Fitting a minibinder to a UspA domain

A protein surface that mixes greasy side chains with charged ones poses an awkward chemical problem. A binder gains by covering the greasy parts, but every polar group it buries gives up water and needs a new partner. That was the task for a 64-residue minibinder against a UspA domain-containing protein from Synchytrium. All structures and outcomes here were computed by structure prediction, and none was measured at the bench.

Target sequence: MASINVSTSALPVPSPKQRANKTVLMGLDESRHSSAALQWVFDYLLVSGDKLVVVTVIDKESERESTTSRVKTLLRAAYEAEGIAVSMGTRVVVSNNAGQAIASQAEEVKPAFLVLSSAGKSHVEGLLVGSVSQYCIKNVQDCPVIIARMTKKDELTDSAGNVGSERKSPSWF

Starting binder: MAKRRRRRRREETEEEEREKFERFEKMMRMIKRIKRAGGKSAESRREIRILIDELFKLMFHDED

Here is the predicted structure of the unmutated complex.
Amino acid sequence: MASINVSTSALPVPSPKQRANKTVLMGLDESRHSSAALQWVFDYLLVSGDKLVVVTVIDKESERESTTSRVKTLLRAAYEAEGIAVSMGTRVVVSNNAGQAIASQAEEVKPAFLVLSSAGKSHVEGLLVGSVSQYCIKNVQDCPVIIARMTKKDELTDSAGNVGSERKSPSWF
Amino acid sequence: MAKRRRRRRREETEEEEREKFERFEKMMRMIKRIKRAGGKSAESRREIRILIDELFKLMFHDED
């Protein structure tokens, strides 16, 4: 137990829940929210030996190659920052219903977690999560759904810090 | 024993993943050595970027 400073008496010895080789499925819409959520996934959710599958939903088949290239660039950046041995894959799905497409991918992949990014919504709309996230929370039943809600501060800091590659000094150096 | 039995699909996948981890660890050690030997030069930084690109290629699979 890493930080087992729980002073209550002997903790039950947990069964070894072997999740070191888990698959995480992440929906990625290439927004600034997604970049921050991806970094969070690498920082806190993934360990060496895990697999990350990123699903991106596009409207037109003609966007497939450019979308794949941009997603690989985002993955490389997050990977360089953390330096962990995670297998990575991407799926680009053409659909006009992103929530349904992502839920279908979760059913096929059967991940340990589904991660979605979502910006906080204004109180005018009354929504704290986007429509894709709401759909998946309702319709993905076979694994936990994690909503990585990133603040505008986190998004702005990431964008501003990334101007001209001023993010030099990834953990590799 | 037959050479390389094909028992195989499960065991080959596990061996492939283990080999990927071993190659990952080797390349990480190479990066560390370059940094210790003077990794601030432009040449050393290029070498490290090349190794990071190779690590990414090793670990990335396009599943489309």
């Amino acid at each position: 137990m890493a930080s087992i400073n729980v002073s209550t008496s002997a903790l039950p010895v947990p069964s070894p829940k072997q999740r070191a080789n888990k698959t995480v499925l992440m929906g990625l819409d290439e927004s600034r929210h997604s970049s921050a959520a991806l970094q969070w996934v690498f920082d806190y959710l993934l360990v060496s030996g895990d697999k990350l599958v990123v699903v991106t939903v596009i409207d037109k088949e003609s966007e497939r190659e450019s979308t794949t290239s941009r997603v690989k660039t985002l993955l490389r950046a997050a990977y360089e920052a953390e330096g962990i041995a995670v297998s990575m894959g991407t799926r680009v799905v053409v659909s006009n219903n992103a929530g349904q497409a992502i839920a279908s991918q979760a059913e096929e992949v059967k991940p340990a977690f589904l991660v979605l990014s979502s910006a906080g919504k204004s109180h005018v709309e009354g929504l704290l999560v986007g429509s894709v996230s709401q759909y998946c929370i309702k319709n993905v039943q076979d694994c936990p759904v994690i909503i990585a809600r990133m603040t505008k501060k986190d998004e702005l800091t990431d964008s501003a810090g990334n101007v001209g590659s001023e993010r030099k000094s990834p953990s590799w150096f | 024993m037959a050479k390389r039995r094909r028992r195989r699909r499960r065991e080959e996948t596990e061996e492939e993943e283990r080999e990927k981890f071993e190659r990952f660890e080797k390349m990480m050690r190479m990066i560390k050595r370059i940094k210790r030997a003077g990794g601030k030069s432009a040449e050393s930084r290029r070498e490290i970027r090349i190794l990071i690109d190779e690590l990414f290629k090793l670990m990335f699979h396009d599943e489309d």

The starting binder could not be placed on the target with confidence. A script chose the mutations, and each round was built on, and compared with, the current lead.

Round 1 made R18→A in the binder's first helix and F60→L in its short strand, neither with reliable contacts to lose. The pair was computed to be favorable and became the current lead. The binder now had a pose, with L60 against the target's K72 and M88, while A18 made no lasting contact. Leucine suits methionine and the hydrocarbon stem of lysine, but either mutation could have been responsible.

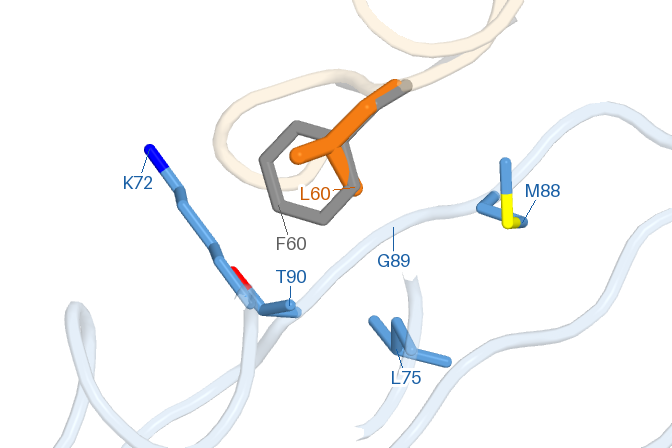
F60→L near target K72, L75, M88 and T90, with the old side chain in gray, the new one in orange and target residues in blue. Each close-up shows one of several predicted models, with close polar atoms joined by dashes; the description keeps to bonds found in a majority of the models.

Round 2 tried F21→E and D64→E. Binder F21 had rested on the target's G49 and A85, while D64 had no steady partner. The variant was predicted to bind more weakly and was dropped. Its pose became uncertain, plausibly because a charged glutamate makes a poor cover for glycine and alanine, though D64→E may have contributed.

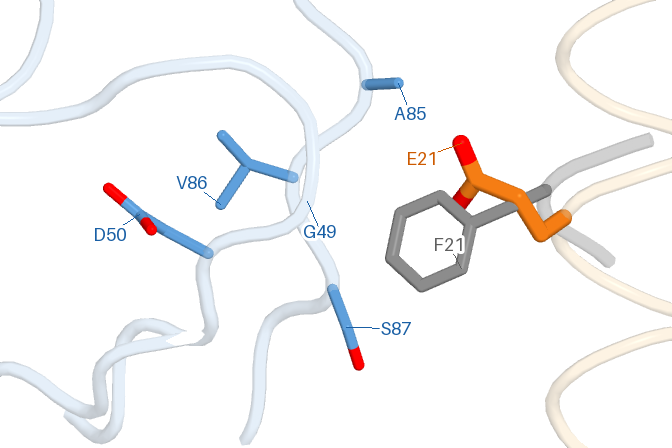
F21→E, laid onto the earlier pose, near target G49, A85 and S87.

Round 3 combined R49→T, in the binder's second helix, with D62→A. R49 had grazed target E80, and D62 had formed a salt bridge with target K72. The result was computed to be unfavorable, so the lead stood. No reliable pose remained. Both replacements shortened a side chain that reached the target, but the damage could not be assigned to either.

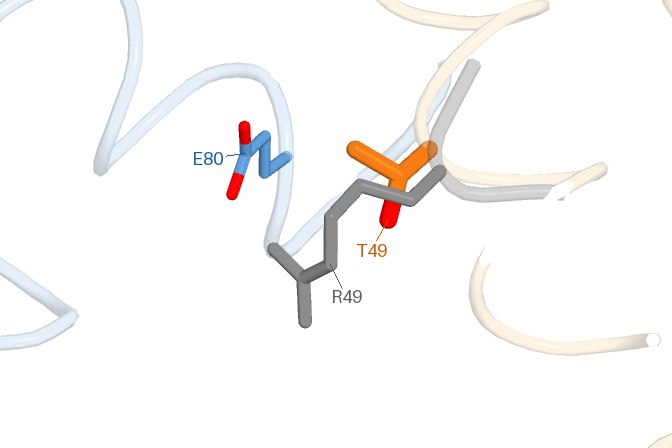
R49→T, laid onto the earlier pose, beside target E80.

In round 4 came M59→L and H61→T. Binder M59 had lain against target A85, V86 and S87, and both old residues made backbone hydrogen bonds to target M88. Weaker binding was predicted, and neither mutation was kept. The model could no longer settle on a placement. Both new side chains are branched, which may have disturbed the fit along the target's strand.

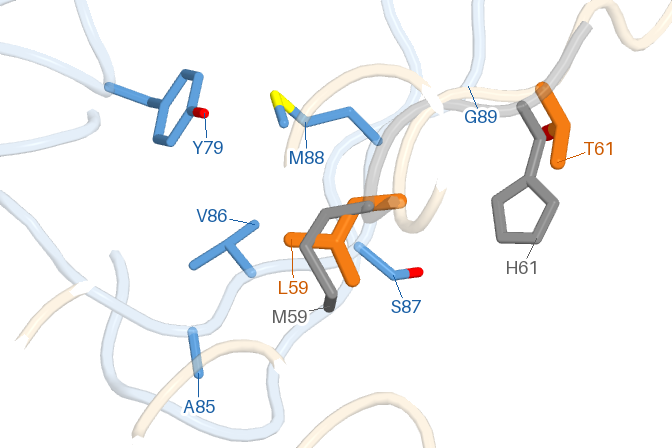
M59→L and H61→T near target A85, V86, S87 and M88.

Round 5 paired F24→H with R49→Q. Binder F24 had covered target I84 and A85, and R49 still just brushed E80. This design was predicted to bind more tightly and took over as the current lead. H24 stayed on A85 and hydrogen-bonded to target Y79, while Q49 hydrogen-bonded to target R76 and E80. Histidine offers a ring with polar atoms, and glutamine can pair with either charge, so both may have helped.

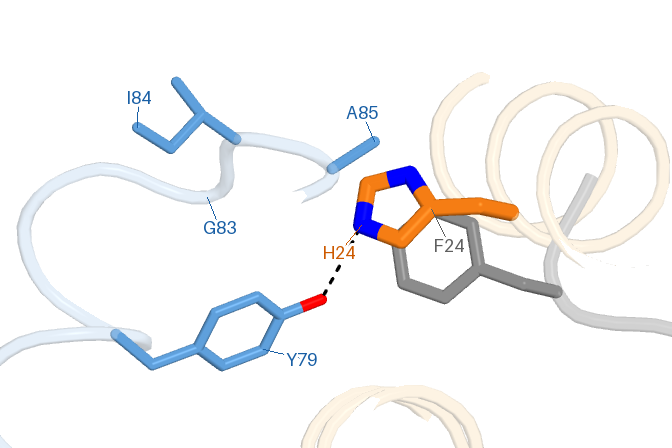
F24→H near target Y79, I84 and A85.

Round 6 introduced E17→F, D53→S and K57→E. Of the old binder residues, only D53 had a steady contact, a salt bridge with target R76. The trio was computed to be favorable and was carried forward. The pose shifted: F17 settled on target G49 and S87, S53 hydrogen-bonded to R76, and E57 took over the salt bridge. Q49 lost a hydrogen bond to R76, while binder R9, E12 and F21 gained contacts with target R91, S87 and S48, respectively. Added ring packing and an acid near the arginine are both plausible reasons.

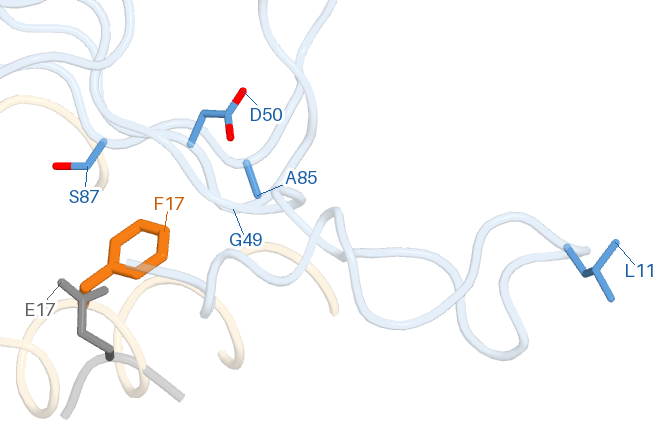
E17→F near target G49, A85 and S87.

Round 7 tested K35→V, H61→T and E63→S. Binder K35 had held the target's tail at S171 and W172, and H61 had made backbone hydrogen bonds with target M88 and T90. E63 had also bonded to the T90 backbone and formed salt bridges with target K51 and R91. The outcome was computed to be unfavorable, leaving the lead unchanged. V35 only skimmed W172, T61 kept its bonds to M88 but not T90, and S63 merely leaned on T90. Lost charge pairs and frayed strand pairing probably mattered. Since a pose survived with T61, suspicion in round 4 tilted toward M59→L, although the background differed.

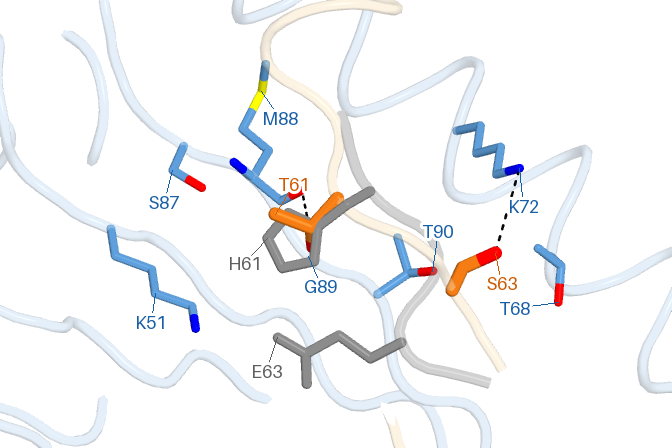
H61→T and E63→S near target K51, M88, G89 and T90.

Round 8 made L60→F, restoring the original residue, along with D62→Q. L60 had touched target K72 and M88, and D62 had been salt-bridged to K72. Tighter binding was predicted, and this became the current lead. F60 spread over target K72, L75 and T90, and Q62 rested on T68. Binder F56 and E57 gained contacts with K72, the latter a salt bridge. The larger ring may have filled the space between the target's helix and strand better. Evidently, neither leucine at 60 nor an acid at 62 was required for a pose.

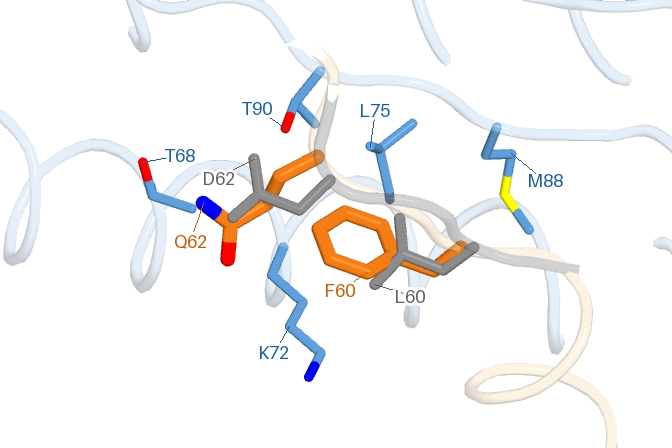
L60→F and D62→Q near target T68, K72, L75 and T90.

Round 9 brought R5→G and E25→D. Binder R5 had no regular partner, and E25 sat at the fringe of target A85. Predicted binding was about the same, and the lead was retained. Neither new residue held a contact, and gains and losses elsewhere seemed to cancel, as might be expected for peripheral positions.

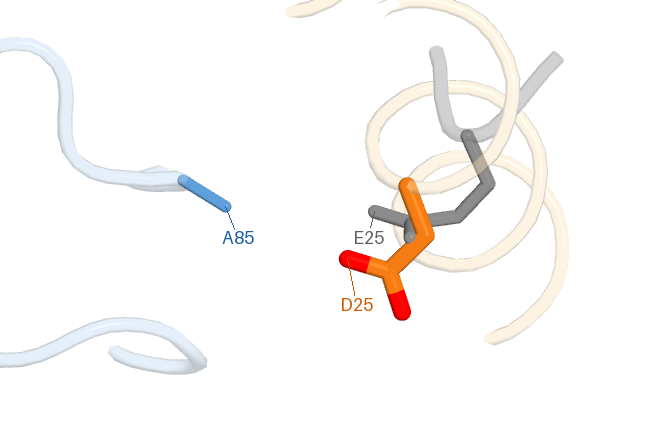
E25→D beside target A85.

Round 10 joined E12→D with F60→H. Binder E12 had hydrogen-bonded to target S87, and F60 had packed against K72, L75 and T90. The variant was predicted to bind far more weakly and was discarded. It had no dependable pose. A polar ring was probably ill suited to a spot that had accepted leucine and phenylalanine, though the shorter acid at 12 could share the blame.

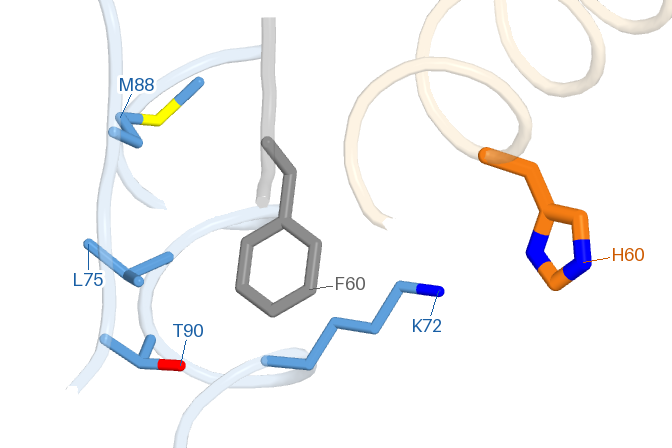
F60→H, laid onto the earlier pose, near target K72, L75, M88 and T90.

Round 11 changed only I52→M, where the binder's isoleucine had touched target E80, W172 and F173. The mutation was computed to be favorable and was adopted. M52 touched only E80, and binder M28, K35 and I48 also lost contacts with the target's tail. The contacts did not explain the gain, though methionine generally suits a helix better than isoleucine does.

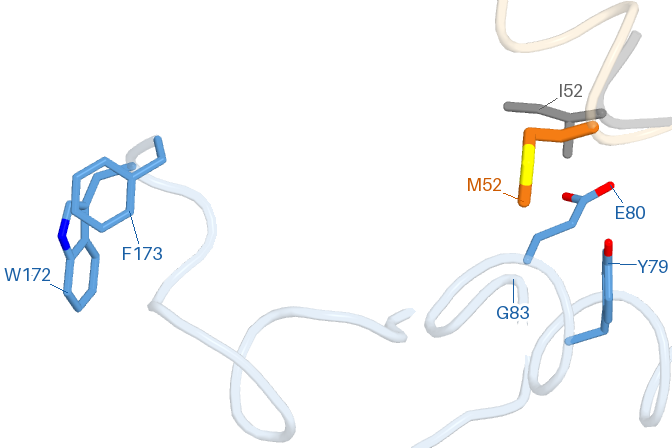
I52→M near target E80, W172 and F173.

Round 12 made A2→T, R8→K and D64→N. Binder A2 and R8 had no stable contacts, while D64 had a salt bridge with target R64 and lay against R91. The computed effect was roughly neutral, so the lead stayed. T2 and K8 remained unengaged. N64 kept touching R91 and hydrogen-bonded to R64 and the backbone of target V92, perhaps making up for the lost charge.

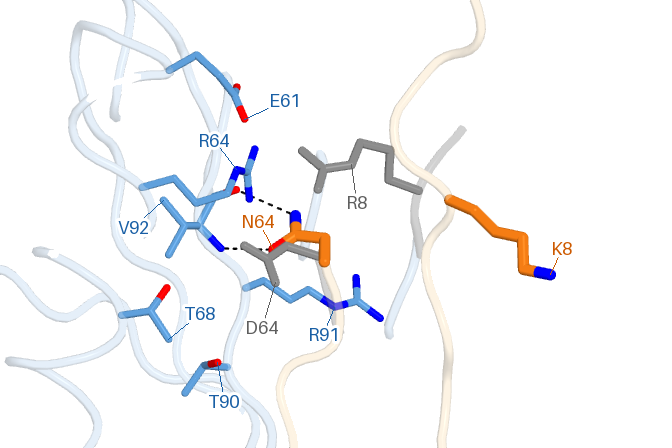
D64→N and R8→K, with target R64, R91 and V92 drawn.

In round 13 the mutations were E11→P and H61→Y. Binder E11 had formed a salt bridge with target R91, and H61 had paired with M88 and T90 while resting on G89. This design was predicted to bind more weakly and was set aside. P11 barely reached target K51. Y61 preserved the backbone pairing but lost the G89 contact and an additional hydrogen bond to M88, and binder Q62 left T68. The missing acid, the bulkier ring or both could account for the decline.

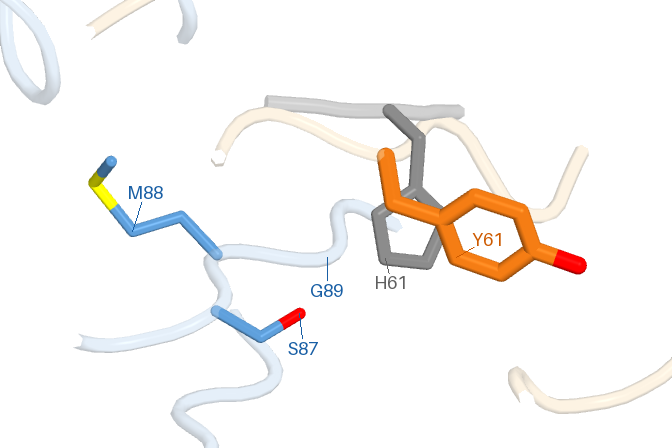
H61→Y near target S87, M88 and G89.

Round 14 was the single mutation H24→V. The binder's histidine had hydrogen-bonded to target Y79 and packed against Y79, I84 and A85. The change was computed to be strongly unfavorable and was not kept. V24 reached only A85. Binder M59 gained contact with Y79, but D64 lost target R64 and R91. Valine lacks both the ring shared by phenylalanine and histidine and the latter's hydrogen bond, which probably explained the cost.

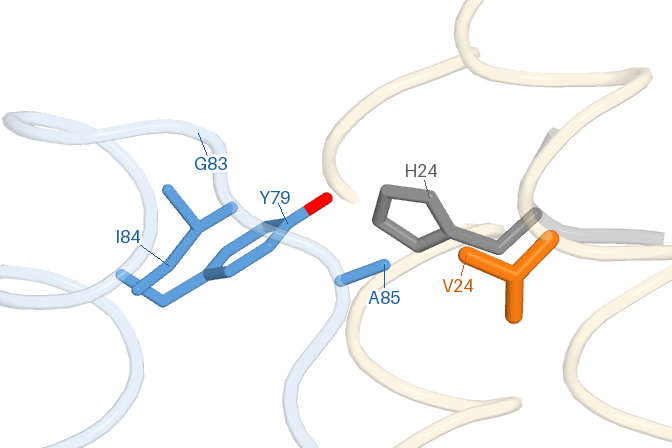
H24→V near target Y79, I84 and A85.

Round 15 tried A2→G, at a binder position with no steady contact. Predicted binding hardly moved, and the lead remained. Glycine found no partner either, consistent with this end lying outside the interface.

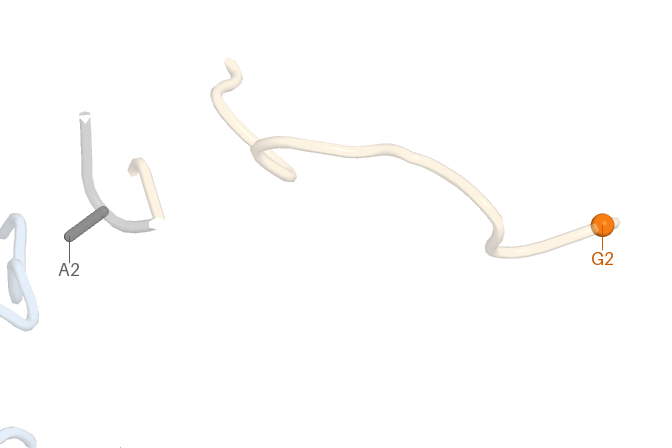
A2→G, with the old binder laid onto the new pose and no target residue close enough to draw.

Round 16 combined L55→Y and F60→D. Binder L55 had leaned on target Y79, and F60 on K72, L75 and T90. Far weaker binding was predicted, and the pair was rejected. The binder could no longer be placed reliably. Despite the nearby lysine, aspartate probably put a charge where hydrophobic cover was needed, and the larger tyrosine at 55 may have added crowding.

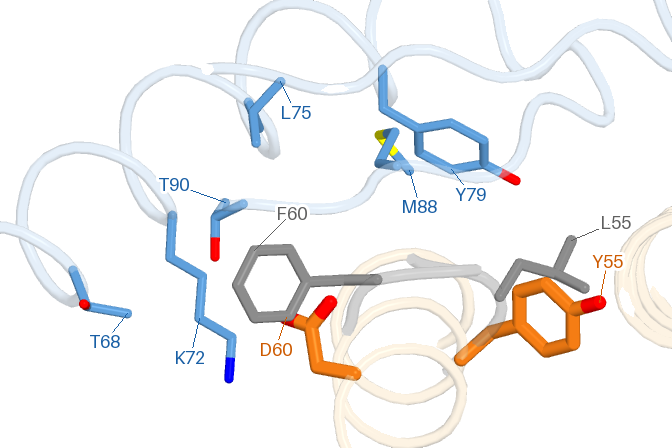
F60→D and L55→Y, laid onto the earlier pose, near target K72, L75, Y79 and T90.

The best design overall came from round 11. It had a confidently modelled interface and was predicted to bind far more tightly than the start, from which it differed by E17→F, R18→A, F24→H, R49→Q, I52→M, D53→S, K57→E and D62→Q.

Final binder: MAKRRRRRRREETEEEFAEKFERHEKMMRMIKRIKRAGGKSAESRREIQILMSELFELMFHQED

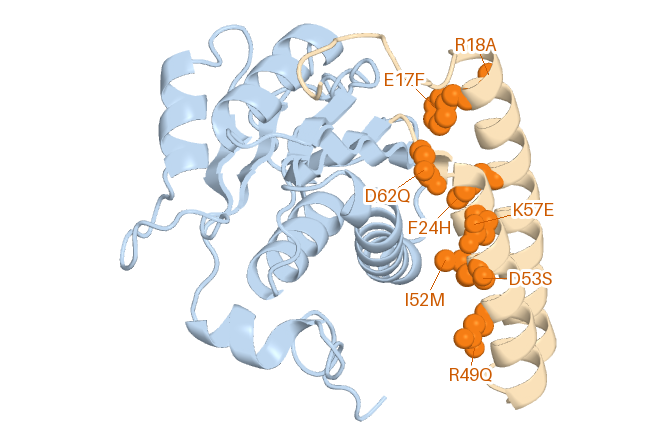
The final complex, with the target in pale blue, the binder in pale orange and side chains that differ from the start as orange spheres.

For this target, the predictions favored a hydrophobic center with backbone pairing beside it. Binder F56 and F60 covered the patch around target K72, L75 and M88, with L55 on Y79 and M59 on A85 and V86. M59, H61 and E63 hydrogen-bonded along the backbone of target M88 and T90. On the first helix, F17 and F21 covered the area around target G49, while position 24 did best with histidine, which could both pack against and bond to Y79. Methionine was preferred to isoleucine at 52.

Around that center, the predictions favored acids facing the target's basic residues: binder E57 toward K72 and R76, E63 toward K51 and R91, and E11 toward R91. Neutral polar side chains served at 53, 62 and 64, and positions 2, 5, 8 and 25 tolerated the changes tried. The clearest thing to avoid was valine at 24. With less certainty, because they came with other mutations, the predictions also argued against polar or charged residues at 60, an acid at 21, replacing M59 or H61, and removing the acids at 11 and 63.